# Mutating a minibinder against a YbhB/YbcL family Raf kinase inhibitor-like protein

Target sequence: MMIVTSSAIKNGYFDDKYGKRGNDTEKKVPLLSFPFEIAEEPEGTVSYAWILEDEDAVPVAGFSWIHWMAANVRKKFIPEDFSRQNKDAIQGENSWGLIGYGGMTPPNTTHRYDLHVYALDTTLELQQGFSIEDLYRAMGEHILDSFTLSGKYTC

Starting binder, 70 residues: SWWELIQKMKKVKNEKELEKVLKEKMEVIMKANGEFTKEKAEKLLEKLLKKYEEVGDPMEVYIEMMLNFV

This is the structural model for those sequences.
Amino acid sequence: MMIVTSSAIKNGYFDDKYGKRGNDTEKKVPLLSFPFEIAEEPEGTVSYAWILEDEDAVPVAGFSWIHWMAANVRKKFIPEDFSRQNKDAIQGENSWGLIGYGGMTPPNTTHRYDLHVYALDTTLELQQGFSIEDLYRAMGEHILDSFTLSGKYTC
Amino acid sequence: SWWELIQKMKKVKNEKELEKVLKEKMEVIMKANGEFTKEKAEKLLEKLLKKYEEVGDPMEVYIEMMLNFV
Repeated sequence: MMIVTSSAIKNGYFDDKYGKRGNDTEKKVPLLSFPFEIAEEPEGTVSYAWILEDEDAVPVAGFSWIHWMAANVRKKFIPEDFSRQNKDAIQGENSWGLIGYGGMTPPNTTHRYDLHVYALDTTLELQQGFSIEDLYRAMGEHILDSFTLSGKYTC
Repeated sequence: SWWELIQKMKKVKNEKELEKVLKEKMEVIMKANGEFTKEKAEKLLEKLLKKYEEVGDPMEVYIEMMLNFV
């Protein structure tokens, strides 16, 4: 069974540096993506994809907020700042309207953020700036396993 | 979908179009969030239209709006 862990999450909370209290923001949007590791992937795994969403955005903003989407990742160790430093990944347009990672900025309450990671038996035909619908359509029946890594970020 | 609303924001060319798209998004938020009242929405809209006059970029205004929620 695939598992995902992150050194950026301690006692269920993301380190401040990956959200609004970090030093790497542009127009108040945090840009520094957090590191994570994938292990115990099934045989036949060719690539990874993921979606980072804010589940607590639904009761506040009317729909889930997409912070980060990536696909065609072939490595199991995802370093800090992967969103800006990667060479081969295809990344989606997040709900800020940016390609790549846009970090955690909860204004009034602590929010929970879910990283849904998928192990796939193929790479996907996607363009940079793809939508979440494009990702789901491309993944289709190629998903071999999935894992959800969760962490909170205080307001 | 909200994705379609973001694409509309990218195509906004003037304050009148901006106001229409912002009101549409605020109606969605008010339906989901009982604490986001019509009075609060009107106050936020005024602030955002003023921001647009200052920066001229509808995507910066969109980001400023959503920072109140996510």

The site on this Raf kinase inhibitor-like protein is mostly loops, with a helical stretch including V60 and A61 and a strand bearing W65. The target's loops supply aromatic F63 and W96, basic K27 and K28, and acidic E93. The binder meets this surface chiefly through helices 1 and 4. Every structure and binding outcome here is computed, not measured.

## E64→D

Problem: Binder E64, in helix 4, forms a salt bridge with target K28. What happens with the shorter aspartate?

Solution: The mutation is predicted to destabilize the complex greatly, leaving no reliable binding pose. The charge is unchanged, so reach or helix preference may matter in this sequence, though the contacts do not settle it.

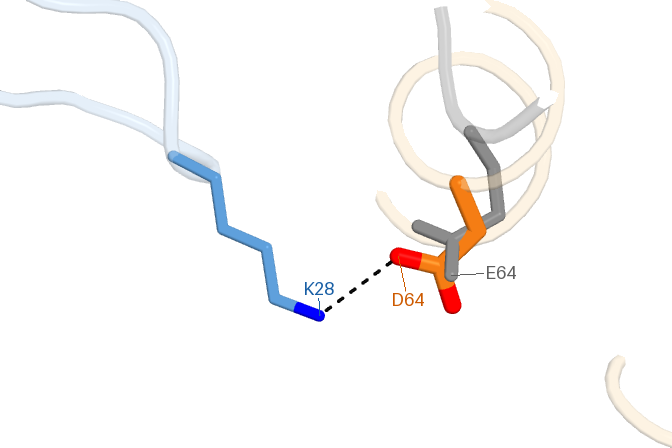
E64→D beside target K28, with the old side chain gray, the new one orange and target residues blue. In every panel, a dashed line is a polar contact in that particular model; a bond that most other predictions lack is treated as absent in the text.

## S1→H

Problem: S1, at the binder's tip, has no consistent target contact. What does histidine do here?

Solution: Predicted stability is about the same. H1 rests against target F63, but a contact from a presumably mobile terminus may be worth little. The starting design remains the current lead.

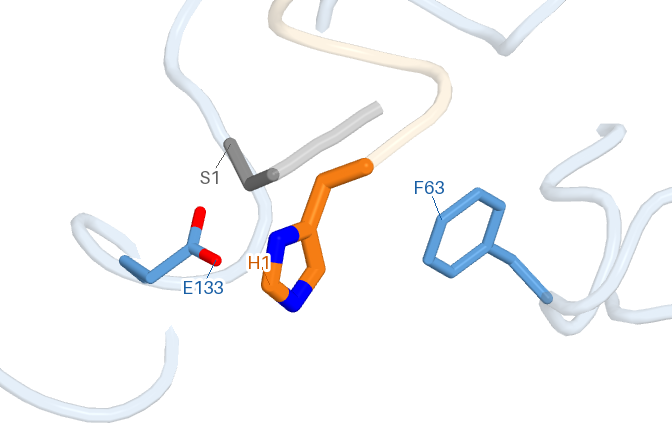
S1→H with target F63 and E133.

## L67→M

Problem: Binder L67, in helix 4, lies against target K28, W96 and T105. How does methionine compare?

Solution: A large destabilization is predicted, and the binder cannot be placed with confidence. Both residues are hydrophobic, which suggests that leucine's branched shape matters.

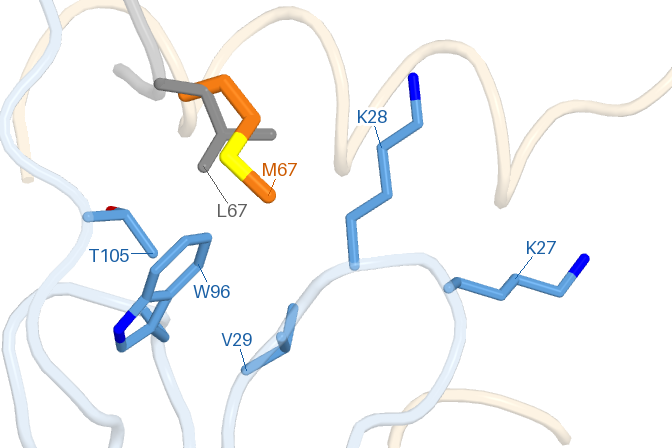
L67→M among target K27, K28, V29, W96 and T105.

## E64→R

Problem: What follows if binder E64, the partner of target K28, becomes arginine?

Solution: Arginine is predicted to destabilize the complex severely. No dependable pose emerges, and repulsion from K28 is a plausible cause.

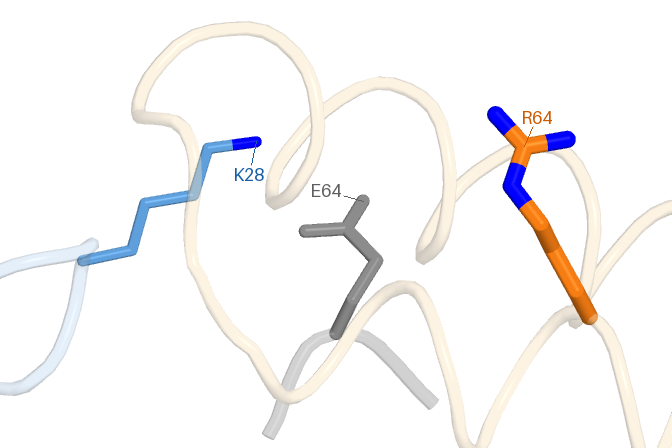
E64→R overlaid on the earlier design's pose, beside target K28.

## Y62→N

Problem: Binder Y62, in helix 4, contacts target W65 and W96 and hydrogen bonds to the S95 backbone. What is the effect of asparagine?

Solution: Modelled stability hardly changes, and the current lead keeps tyrosine. N62 only grazes S95 and W96, so the ring apparently contributes less than its contacts suggest.

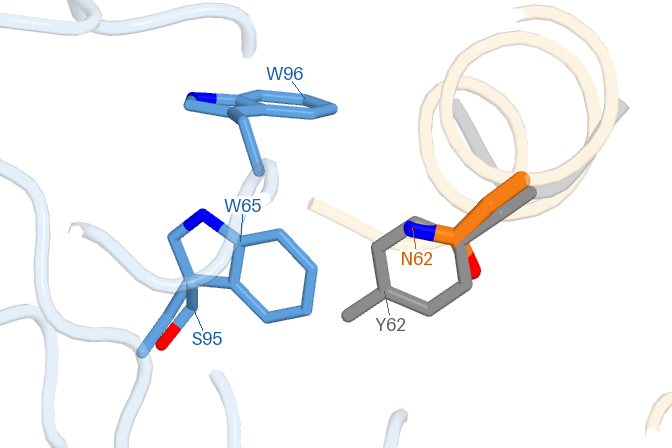
Y62→N with target W65, S95 and W96.

## I63→M

Problem: Binder I63, also in helix 4, sits against target V29 and W96. How does a methionine mutant fare?

Solution: This change is predicted to destabilize the complex sharply, with no trustworthy pose left. The patch may need the compact shape of isoleucine, which a longer, more flexible chain cannot match.

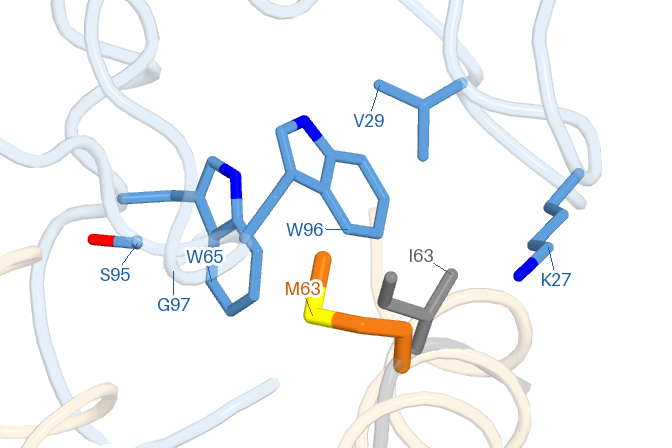
I63→M overlaid on the earlier design's pose, with target residues including V29 and W96.

## F69→M

Problem: Binder F69, late in helix 4, only brushes target V60, A61, P107 and H111. What if it becomes methionine?

Solution: The complex is predicted to be far less stable, and its arrangement becomes uncertain. Such light contacts do not explain the loss. Perhaps the ring supports the binder's own fold.

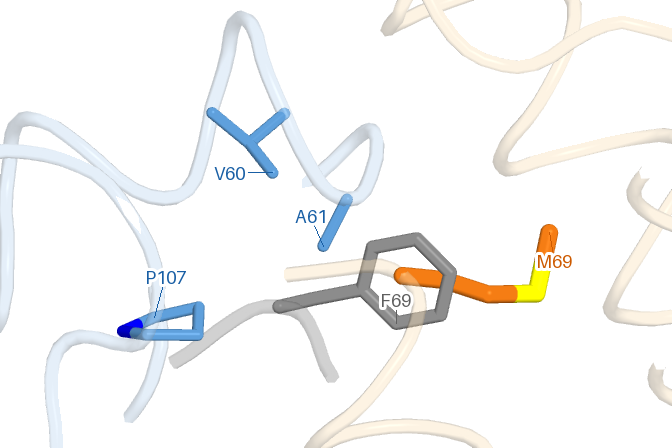
F69→M overlaid on the earlier design's pose, near target V60, A61 and P107.

## W3→R

Problem: Binder W3, in helix 1, leans on target E93 and S131. What does arginine change?

Solution: It is predicted to stabilize the complex, and this mutant becomes the current lead. R3 keeps the S131 contact, forms a salt bridge with E93 and hydrogen bonds to the backbone of target G129. A positive hydrogen bond donor probably suits this polar, acidic patch better than a bulky ring.

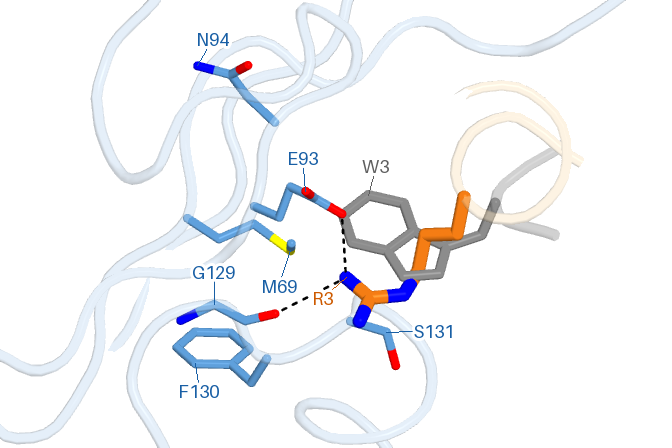
W3→R with target residues including E93, G129 and S131.

## N68→Q

Problem: Binder N68, in helix 4, lightly touches target P107 and N108. Does the longer glutamine make a difference?

Solution: The mutation is predicted to stabilize the complex and joins R3 in the current lead. Q68 makes the same faint contacts, so they offer no explanation. Glutamine's greater helix preference might contribute.

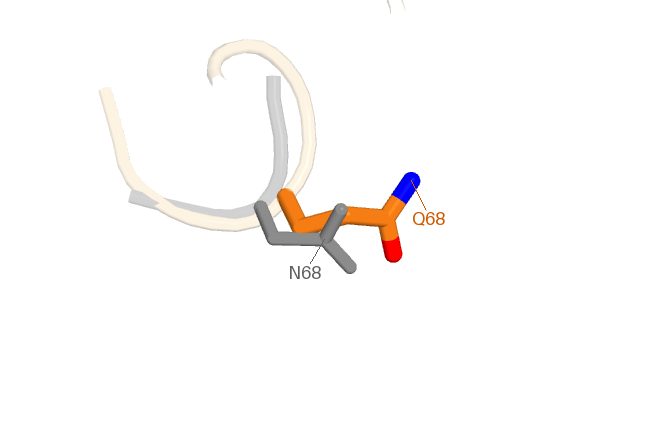
N68→Q, with no target residue near enough to draw.

## E46→K

Problem: Binder E46, in helix 3, has no lasting target contact. What comes of reversing its charge?

Solution: The predicted effect is neutral, and E46 stays. Lysine also finds no partner, probably because the position lies outside the interface.

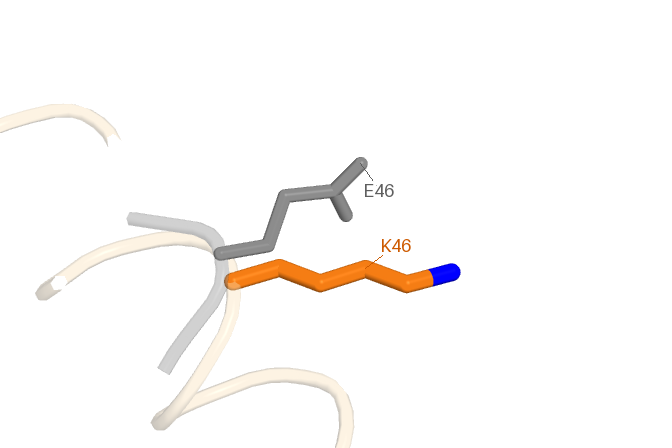
E46→K, with no target residue in drawing range.

## K25→M

Problem: Binder K25, in helix 2, skims target V60 and A61. How does methionine perform?

Solution: It is predicted to stabilize the complex greatly and is carried forward with R3 and Q68. M25 itself has no steady target contact. Elsewhere, binder K10 now rests on target G97 and hydrogen bonds to its backbone, and the hydrogen bond from binder Q7 to target E93, seen at the start, returns. Binder W2 loses its contact with target S95. The benefit seems indirect, perhaps through internal packing that adjusts helix 1.

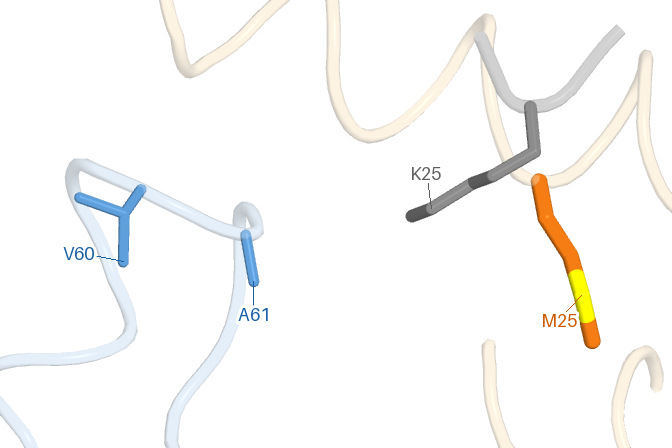
K25→M near target V60 and A61.

## E64→D alongside R3, M25 and Q68

Problem: In the current lead, binder E64 only grazes target K28. What does aspartate do in this setting?

Solution: Predicted stability is essentially unchanged, so E64 is retained. D64 forms a salt bridge with K28 without a clear gain. The same mutation was very costly in the starting design, so the current lead may depend less on the exact geometry here.

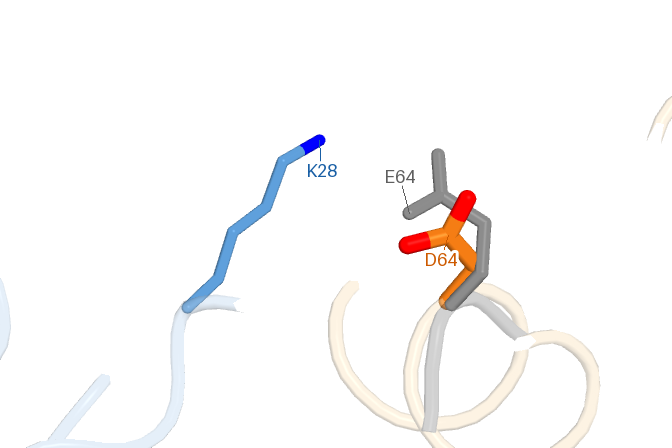
E64→D beside target K28.

## E60→T

Problem: Binder E60, early in helix 4, lies against target K27. What is expected of threonine?

Solution: Threonine is predicted to destabilize the complex greatly, and no reliable pose is found. Losing a negative charge near K27 may be responsible, as may placing a short, β-branched residue in a helix.

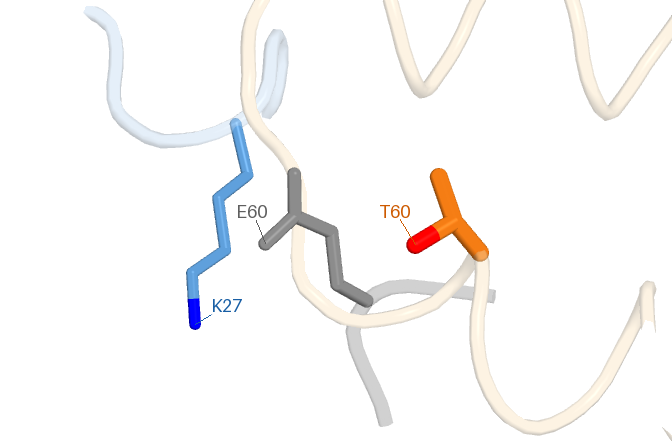
E60→T overlaid on the earlier design's pose, beside target K27.

## E60→V

Problem: What if nonpolar valine takes the place of binder E60 against target K27?

Solution: Again the prediction is a severe destabilization with an uncertain pose. Valine and threonine are both short, uncharged and β-branched, so these mutants cannot separate charge from shape.

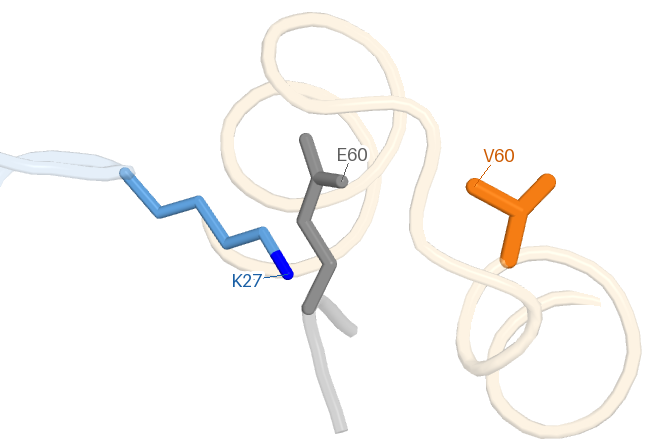
E60→V overlaid on the earlier design's pose, beside target K27.

## E64→K

Problem: Binder E64 still makes only slight contact with target K28. How does lysine fare there?

Solution: The mutation is predicted to destabilize the complex strongly, leaving the binder without a convincing placement. As with arginine, a positive charge near K28 is the likely problem.

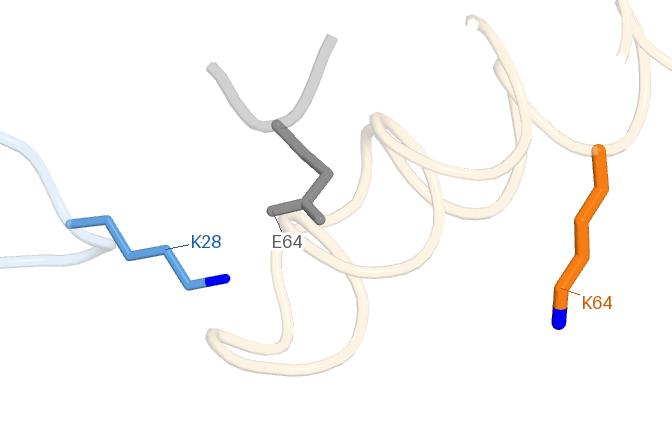
E64→K overlaid on the earlier design's pose, beside target K28.

## K8→R

Problem: Binder K8, in helix 1, makes no regular target contact. What does arginine do?

Solution: Computed stability stays about level, and K8 is kept. R8 preserves the charge and likewise fails to engage the target, which probably explains the result.

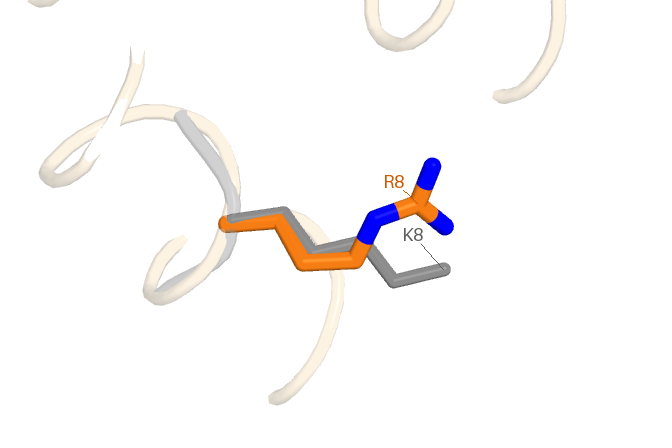
K8→R, with no target residue close enough to show.

## K10→E

Problem: Binder K10, in helix 1, forms a salt bridge with target E93, touches G97 and hydrogen bonds to its backbone. What happens with glutamate?

Solution: Glutamate is predicted to destabilize the complex and is not adopted. E10 loses those interactions and puts a negative charge near E93, while binder Q7 loses its hydrogen bond to that residue. Repulsion probably disturbs the local polar network.

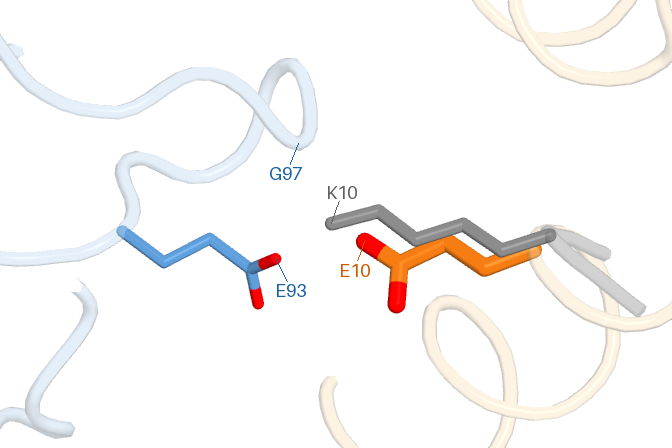
K10→E with target E93 and G97.

## Q68→V

Problem: Binder Q68 brushes target P107 and N108 from helix 4. How does valine compare?

Solution: Little change in stability is predicted, and Q68 remains. V68 makes the same marginal contacts. Since valine is not a strong helix former, helix preference alone is a doubtful explanation for glutamine's earlier gain.

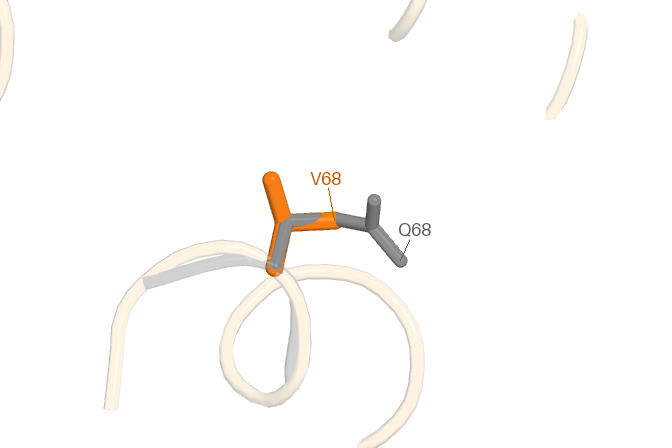
Q68→V, with no target residue near enough to show.

## The final design

The best design overall carries W3→R, K25→M and N68→Q. Together they are predicted to stabilize the complex greatly relative to the start, with a confidently modelled interface.

Final sequence: SWRELIQKMKKVKNEKELEKVLKEMMEVIMKANGEFTKEKAEKLLEKLLKKYEEVGDPMEVYIEMMLQFV

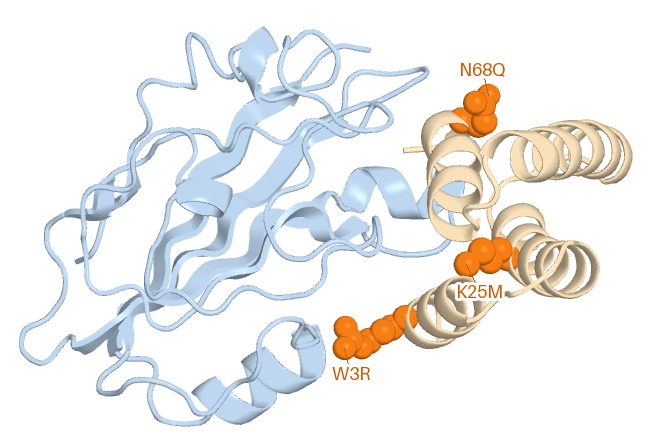
The final complex, with the target pale blue, the binder pale orange and the mutated side chains as orange spheres.

## What this target wants from a binder

Around target E93, the predictions favor positive charges and hydrogen bond donors on helix 1. Binder R3, Q7 and K10 all engage it, and R3 and K10 also reach the target backbone.

Around target W96, they favor branched hydrophobic residues at binder I63 and L67. Binder M66 and V70 cover target W65, while Y62 tolerates asparagine. Binder W2, I6, I29 and N33 extend the interface, though, like Q7, M66 and V70, they are untested by mutation.

Near target K27 and K28, acidic residues are preferred. In the final model, binder D57 forms a salt bridge with K27 and binder E60 lies against it, while position 64 accepts either acid in this sequence. Binder M25 and F69 are also favored despite little direct contact, as is glutamine or valine at 68.

The predictions argue against glutamate at binder position 10, threonine or valine at 60, a positive charge at 64, and methionine at 63, 67 or 69.